Recognition of a bacterial helicase surface by a nanobody

A protein surface rich in glycine and alanine offers few side chains to grip, and when charged groups lie beside its nonpolar ones, a partner must cover the surface without paying too much to strip it of water. This was the problem posed by a site of helices and loops on a bacterial DNA 3'-5' helicase. The structures and binding effects described here were all inferred by computation, not observed in experiments.

Target sequence: MYQKLRALRLELARAQGVPPYVIFHDTTLMEIARARPRSLAGLGAVSGVGEAKLERYGPQFLKAVREA

Starting nanobody: QVQLQESGGGLVQAGGSLRLSCTTSGFTSRIFLYSWFRQAPGEEREFVGAILARSPLTDYADSVKGRFTISRDNAKNTFYLQMNSLKTEDTAVYYCAAKAPTSDDPDDGPAVFYWGQGTQVTVSS

Predicted complex (target, then binder):
């Protein structure tokens, strides 16, 4: 799971021309991989996942968790 | 004092509709996610749907997708669950929940959900 989410983060970071930590910090990404949230509510419960990141990245990260 | 209060629960025949309301009060920081959950007797609490407070982004459980619609009215501090084509399997206590940051930084603070007390929805055949 974690490696799949790291790959998605890198893809988004490259598309936006920013470092990967601007998408999510490593600790946040590890928590998403551990909790494997399958809903916006579940993803929003993860520390470091706020309103802006839910709106921008929530659908893509939920898709990645749901497909694993 | 933060409060969430559900209303609109009751008894309805299968195939019928209900609209639940959740009124929020006492929040000192901005709510950014509204959600509905439900729990049937002997079952774990189940996600039903969510909507962002400042965006039309929604998410629904597969079991209710196409039948249930979450919406909000920020001016009234209220959000809703429209339940159509109800089935006996939808019988549960429905809880509203709202997420607000515990700090002034909505991207860095721990996320806390605040919960209502629940409203009973019973779908008869």
């Amino acid at each position: 799971m974690y490696q799949k989410l790291r790959a998605l983060r890198l893809e988004l970071a490259r598309a936006q021309g920013v470092p990967p930590y601007v998408i999510f910090h490593d600790t946040t990404l590890m928590e998403i991989a551990r909790a494997r949230p399958r809903s916006l509510a579940g993803l929003g419960a993860v520390s470091g996942v706020g309103e802006a990141k839910l709106e921008r990245y929530g659908p893509q990260f939920l898709k990645a968790v749901r497909e694993a | 004092q933060v409060q969430l209060q559900e209303s609109g629960g009751g008894l309805v025949q299968a195939g019928g509709s209900l609209r639940l309301s959740c009124t929020t009060s006492g929040f000192t920081s901005r709510i950014f996610l509204y959600s509905w959950f439900r729990q049937a007797p002997g079952e774990e609490r189940e996600f039903v749907g969510a909507i962002l407070a400042r965006s039309p982004l929604t998410d629904y459980a597969d079991s209710v997708k196409g039948r249930f619609t979450i919406s909000r009215d920020n001016a009234k501090n209220t959000f809703y669950l429209q339940m159509n084509s109800l089935k006996t399997e939808d019988t549960a206590v429905y809880y509203c929940a709202a997420k607000a940051p515990t700090s002034d930084d909505p991207d860095d603070g721990p996320a806390v959900f605040y919960w209502g007390q629940g409203t009973q929805v019973t779908v008869s055949s």

Numbering runs sequentially along each chain rather than by an antibody scheme, and residues belong to the nanobody unless marked as the target's. Each variant was made from the best design so far, called the parent sequence, and compared with it.

In the starting model, L33, F37, F47 and F113 gathered around target A41, while F32 lay against target E51 and K99 against target G44. CDR2 covered target L40, L54, E55 and P59 and reached target R66.

Variant 1. D59→I + D107→F + F113→Y was predicted to diminish binding. In CDR2, D59 had formed a hydrogen bond to the backbone of target L40 and a salt bridge with target R66, neither of which an isoleucine side chain can supply. In CDR3, D107 had only skimmed the target, and F113 had rested on target A41. No reliable complex emerged, leaving the share of each substitution unknown.

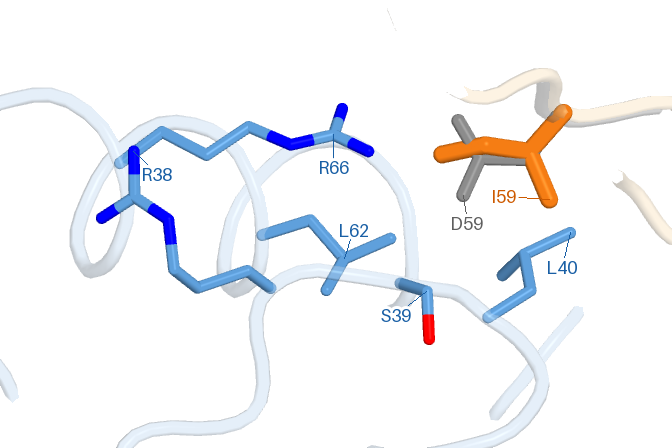
D59→I overlaid on the parent pose near target R38, S39, L40, L62 and R66, with the old side chain gray, the new one orange and target residues blue. The close-ups each come from a single predicted structure, whose polar contacts are dashed; the discussion ignores those that don't recur across predictions.

Variant 2. L52→F + S55→R + P110→N was expected to reduce affinity. L52 of CDR2 had lain against target L54 and E55, and S55 had hydrogen-bonded to that glutamate, while P110 of CDR3 had no steady partner. Two larger side chains may have crowded this helix, although the variant's position was too uncertain to show it.

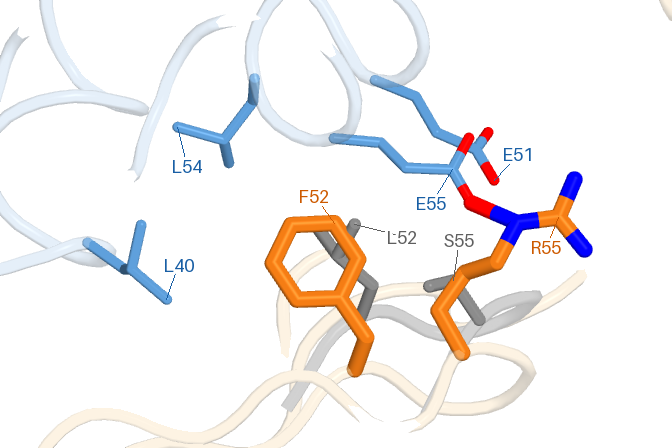
L52→F and S55→R beside target L40, E51, L54 and E55.

Variant 3. With L33→F + L52→D + L57→R, the nanobody was expected to be a weaker binder. L33 of CDR1 had touched target A41, and the two CDR2 leucines had covered target L40, L54, E55 and P59. The new contacts were unresolved, but charges plausibly suited this largely nonpolar patch poorly, especially an aspartate near target E55.

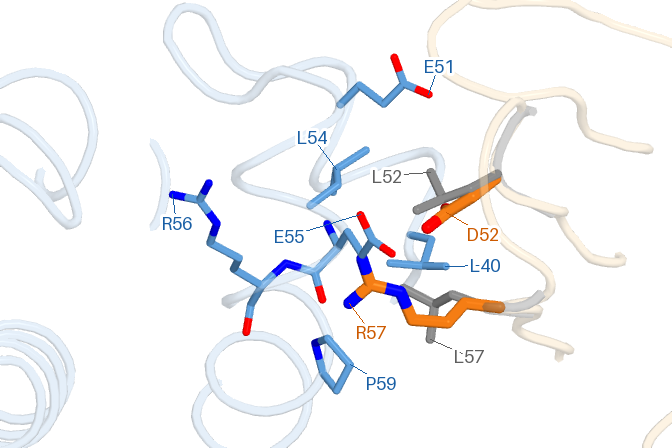
L57→R and L52→D overlaid on the parent pose, with target L40, E51, L54, E55, R56 and P59.

Variant 4. The pair F32→M + D59→I was predicted to be harmful. It removed the CDR1 ring that had leaned on target E51, along with the carboxylate that had paired with target R66. Either loss could have mattered, and no dependable arrangement of the two proteins was found.

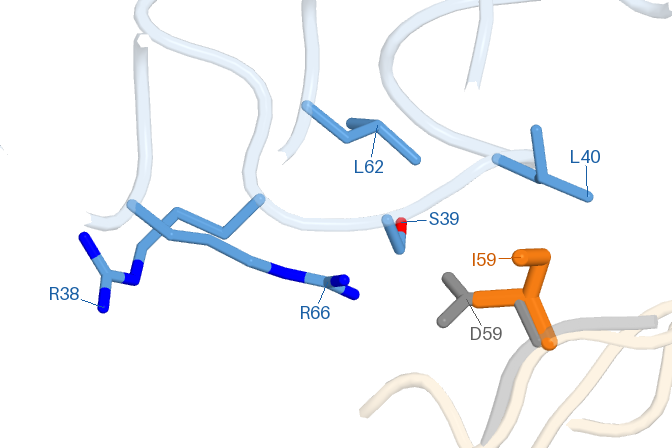
D59→I overlaid on the parent pose near target L40, L62 and R66.

Variant 5. L52→R + K99→L was expected to reduce affinity. Arginine replaced the leucine contacting target L54 and E55, while the CDR3 substitution removed a lysine that had hydrogen-bonded to the backbone of target G44. The variant could not be placed with confidence, so there was no evidence that arginine paired with the nearby glutamates.

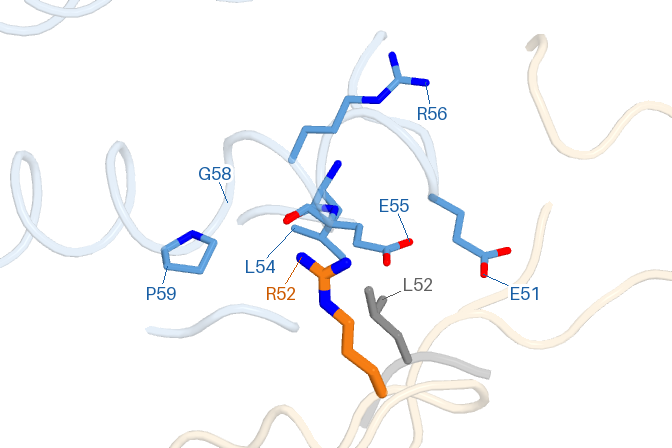
L52→R near target E51, L54, E55 and P59.

Variant 6. For F32→T + D59→I, the prediction was diminished binding. Threonine offered much less surface to target E51 than phenylalanine had, and isoleucine again lacked the polar contacts of D59. The binding geometry remained unsettled. The recurring D59→I was a natural suspect, but it had always been accompanied by other substitutions.

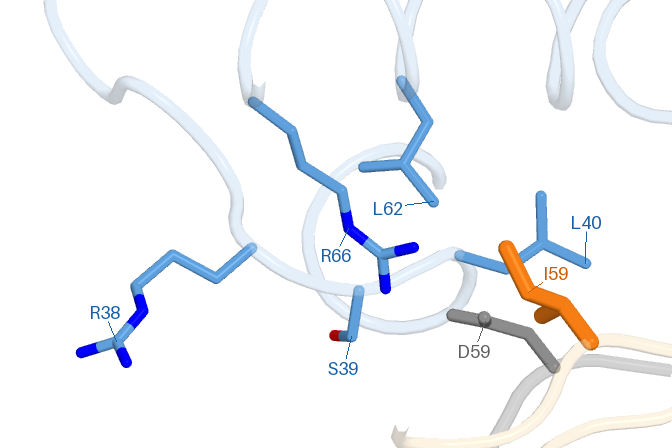
D59→I among target R38, S39, L40, L62 and R66.

Variant 7. The single substitution A111→I was predicted to be harmful. This CDR3 alanine had only grazed target G44, and with isoleucine no trustworthy complex was obtained. A light contact need not mean spare room: a branched side chain may have crowded the target backbone or altered the shape of the nanobody's loop.

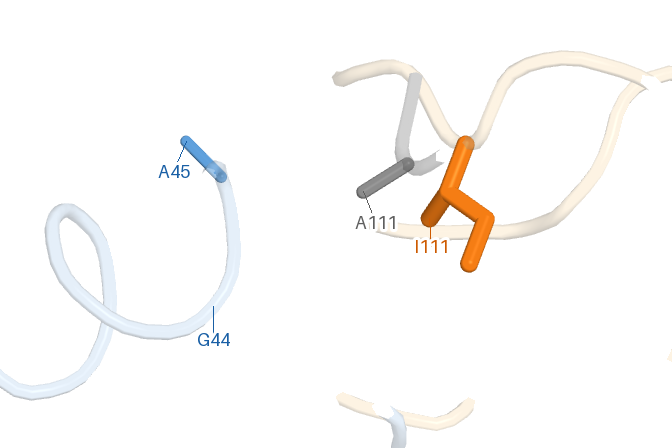
A111→I opposite target G44 and A45.

Variant 8. L57→I + F113→M was expected to give a weaker binder. L57 had fitted against target L40 and P59, and F113 against target A41. Both replacements were hydrophobic, which suggested that shape mattered at one or both positions, though their contacts could not be established.

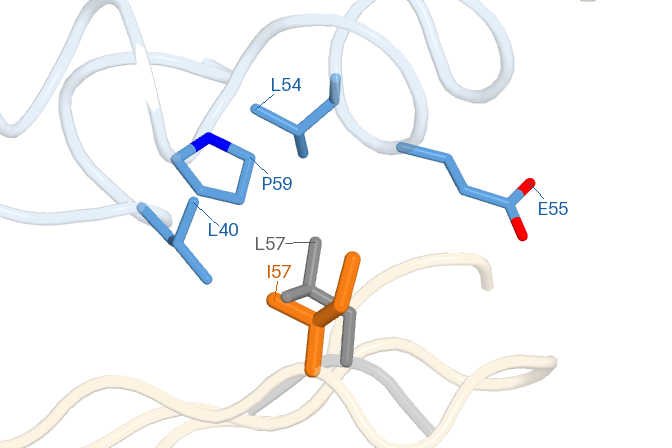
L57→I beside target L40, L54, E55 and P59.

Variant 9. K99→L alone was predicted to boost binding greatly. The lysine's hydrogen bond to target G44 disappeared, but leucine lay against both G44 and A45 of the target, and R30 gained a salt bridge with target E51. A nonpolar side chain probably suited these small helix residues because it could cover them without burying a charge. The result also pointed to L52→R as the liability in variant 5, where it had masked this gain. This design became the parent sequence.

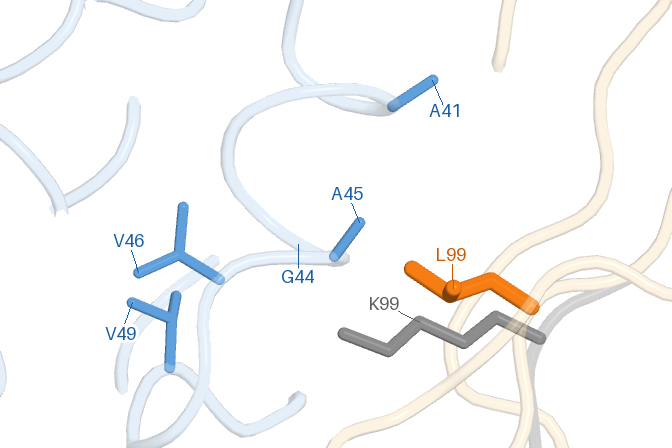
K99→L facing target A41, G44, A45, V46 and V49.

Variant 10. F32→H + D59→M + L99→Y was expected to reduce affinity sharply. A more polar ring replaced the one on target G50 and E51, the charge opposite target R66 vanished, and a bulky tyrosine replaced the leucine on target G44 and A45. With no credible model of the complex, these effects could not be separated.

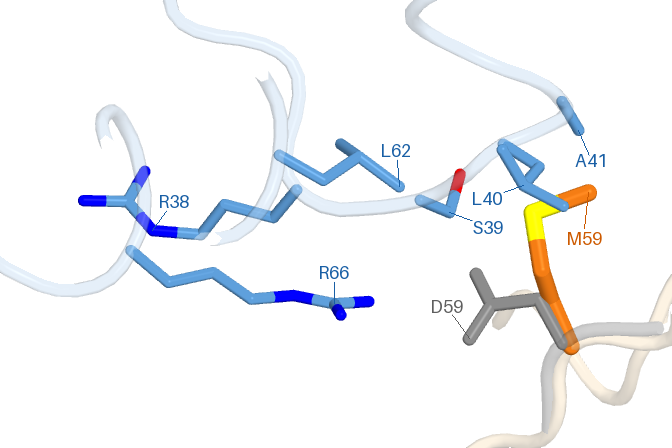
D59→M overlaid on the parent pose near target L40, A41, L62 and R66.

Variant 11. The combination I31→R + S55→R + D59→T was predicted to be very harmful. I31 of CDR1 had brushed target E51, and S55 had rested on target E55. Arginines might seem complementary to these acids, but no defined binding mode appeared. Any attraction may have been outweighed by their bulk or by loss of the salt bridge to target R66.

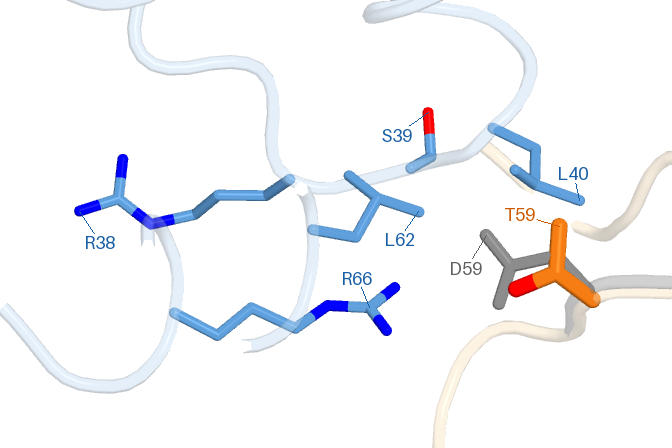
D59→T overlaid on the parent pose beside target S39, L40, L62 and R66.

Variant 12. A nanobody carrying S35→Y + L57→M was expected to be a much weaker binder. S35 of CDR1 had scarcely reached target A41, which other nanobody side chains already surrounded, so tyrosine may not have fitted. Methionine could also have disturbed the contact of position 57 with target L40 and P59. The structure was too uncertain to decide between them.

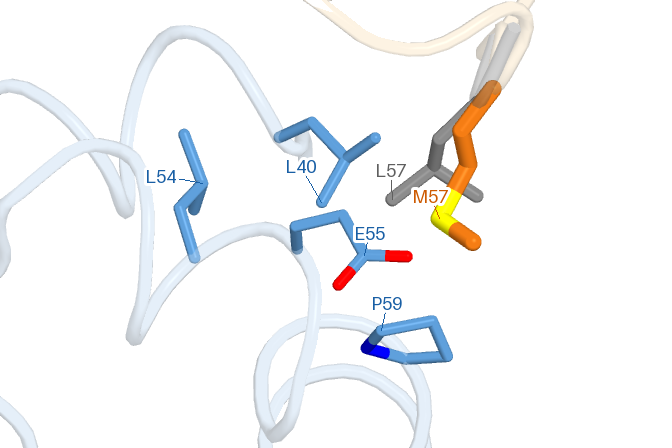
L57→M overlaid on the parent pose, with target L40, L54, E55 and P59.

Variant 13. L33→F + L57→I was predicted to diminish binding severely. Both leucines had contacted target L40, with L33 also meeting target A41 and L57 target P59. Enlarging one and moving the branch point of the other left the nanobody without a clear placement. As in variant 8, hydrophobic character alone seemed insufficient.

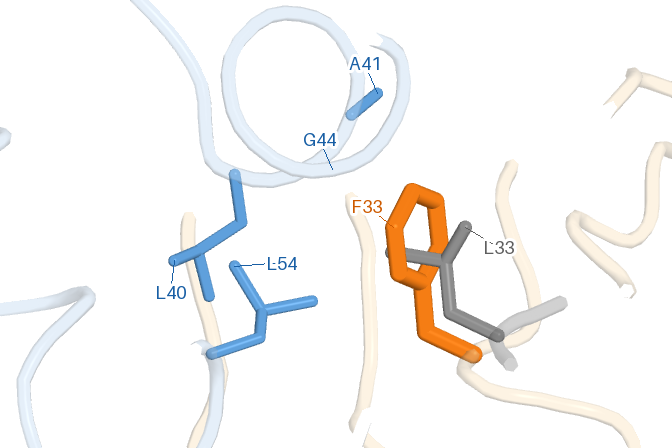
L33→F next to target L40, A41, G44 and L54.

Variant 14. A large reduction in affinity was expected from S35→Y + P110→N + F113→I. Two substitutions reshaped the surroundings of target A41, adding one ring and removing another. The third replaced a proline that lay on target S47 in this parent sequence and may have stiffened CDR3. No new contacts could be assigned reliably.

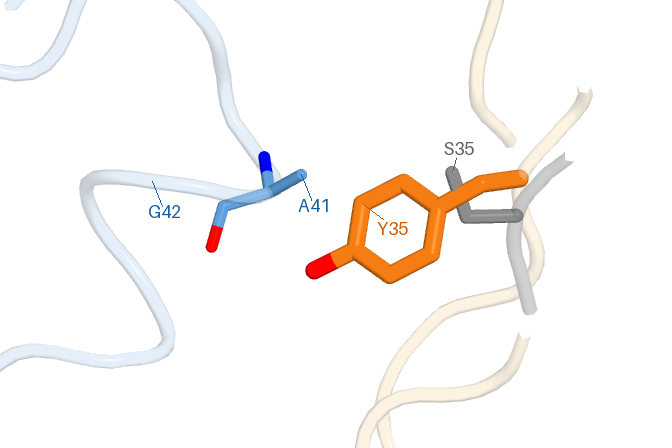
S35→Y near target A41 and G42.

Variant 15. L52→M + P110→R was expected to enhance affinity. In the parent sequence, L52 had made firm contact only with target E55, whereas methionine reached target L40 and L54 as well. R110 kept just a faint contact with target S47. The reach of a flexible, unbranched side chain into the nonpolar patch was a plausible explanation, but neither substitution was tested alone. Both were carried forward.

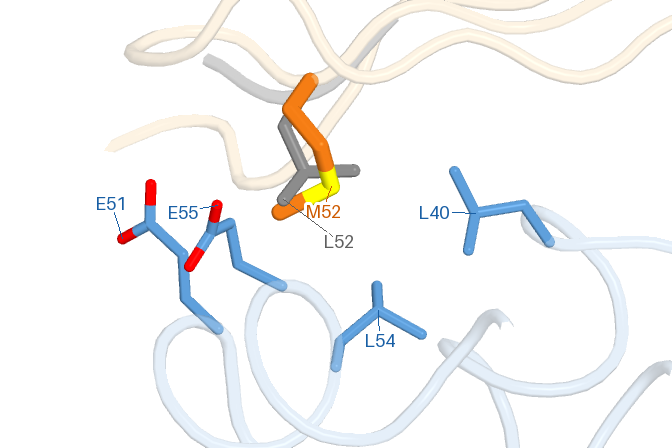
L52→M among target L40, E51, L54 and E55.

Variant 16. On its own, D59→S was predicted to diminish binding greatly. Serine still touched target L40 and hydrogen-bonded to its backbone, but the salt bridge with target R66 was gone, and M52 lost its contact with target L40. This was the clearest evidence that a hydrogen bond was not enough at position 59. The negative charge probably helped to seat CDR2, consistent with the poorer predictions for every variant bearing isoleucine, methionine or threonine there.

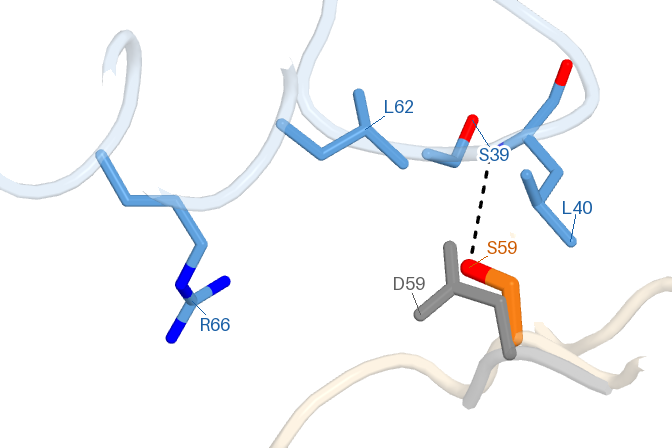
D59→S with target S39, L40, L62 and R66.

Variant 17. R30→S + T102→L + A111→S was predicted to be helpful. By this stage R30 only grazed target E51, and S30 had no steady contact, nor did CDR3 position 102 before or after. S111 lightly touched target G44 and V49, where alanine had brushed target G44 and A45. Elsewhere, F32 gained contact with target L54 and framework F37 with target A41. The substituted residues' own contacts did not explain the gain, which may have reflected a small shift of the interface. All three substitutions entered the parent sequence.

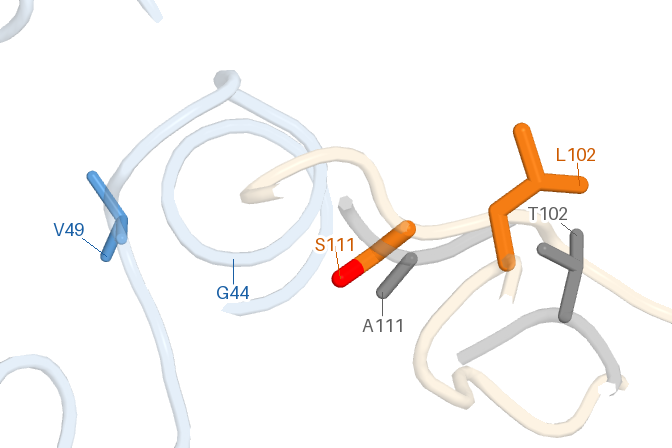
A111→S and T102→L, shown with target G44 and V49.

Variant 18. F32→D + L57→R + L99→M was expected to yield a far weaker binder. F32 had covered target E51 and L54, where aspartate risked repulsion, and L57 had covered target L40, E55 and P59, where arginine risked burying a charge. Methionine also replaced the leucine on target G44 and A45. No convincing complex was found, and the parent sequence was retained.

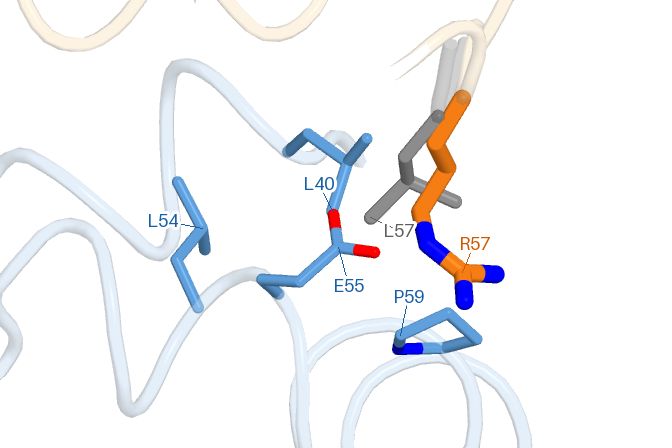
L57→R beside target L40, L54, E55 and P59.

The best design overall was variant 17, which differed from the start by R30→S + L52→M + K99→L + T102→L + P110→R + A111→S and was expected to be a far stronger binder. Its confidently modelled interface also included a salt bridge from R54 to target E51 and a hydrogen bond between the backbones of G109 and target G48.

Final sequence: QVQLQESGGGLVQAGGSLRLSCTTSGFTSSIFLYSWFRQAPGEEREFVGAIMARSPLTDYADSVKGRFTISRDNAKNTFYLQMNSLKTEDTAVYYCAALAPLSDDPDDGRSVFYWGQGTQVTVSS

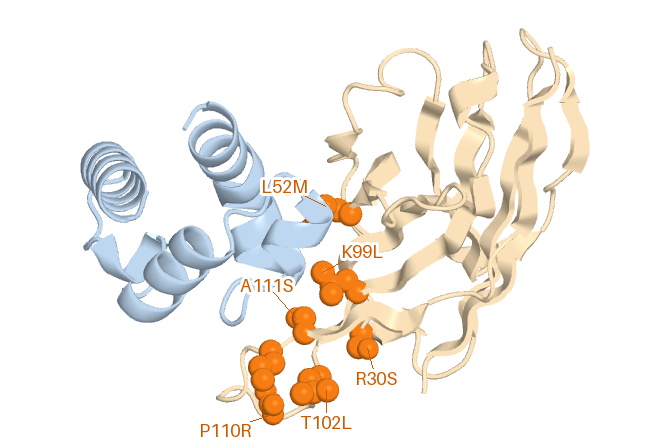
The whole final complex, with the target pale blue, the nanobody pale orange and side chains that differ from the start as orange spheres.

For this target, the predictions favored a closely fitted nonpolar surface bordered by specific polar contacts. The firmest preferences, each supported by a single substitution, were for aspartate at 59 to engage target R66 and the backbone of target L40, leucine rather than lysine at 99 to cover target G44 and A45, and a small residue rather than isoleucine at 111. Less directly, they favored methionine at 52 and leucine at 57 over the patch around target L40, phenylalanine at 32 against target E51 and L54, and retention of L33, F37, F47 and F113 around target A41. R54 and S55 supplied polar partners for the target's glutamates.

The predictions argued against removing the charge at 59 or placing arginine at 52. On the evidence of combined substitutions, they also disfavored other charges on the nonpolar contacts at 32, 52 and 57, and added bulk at 33, 35 and 55.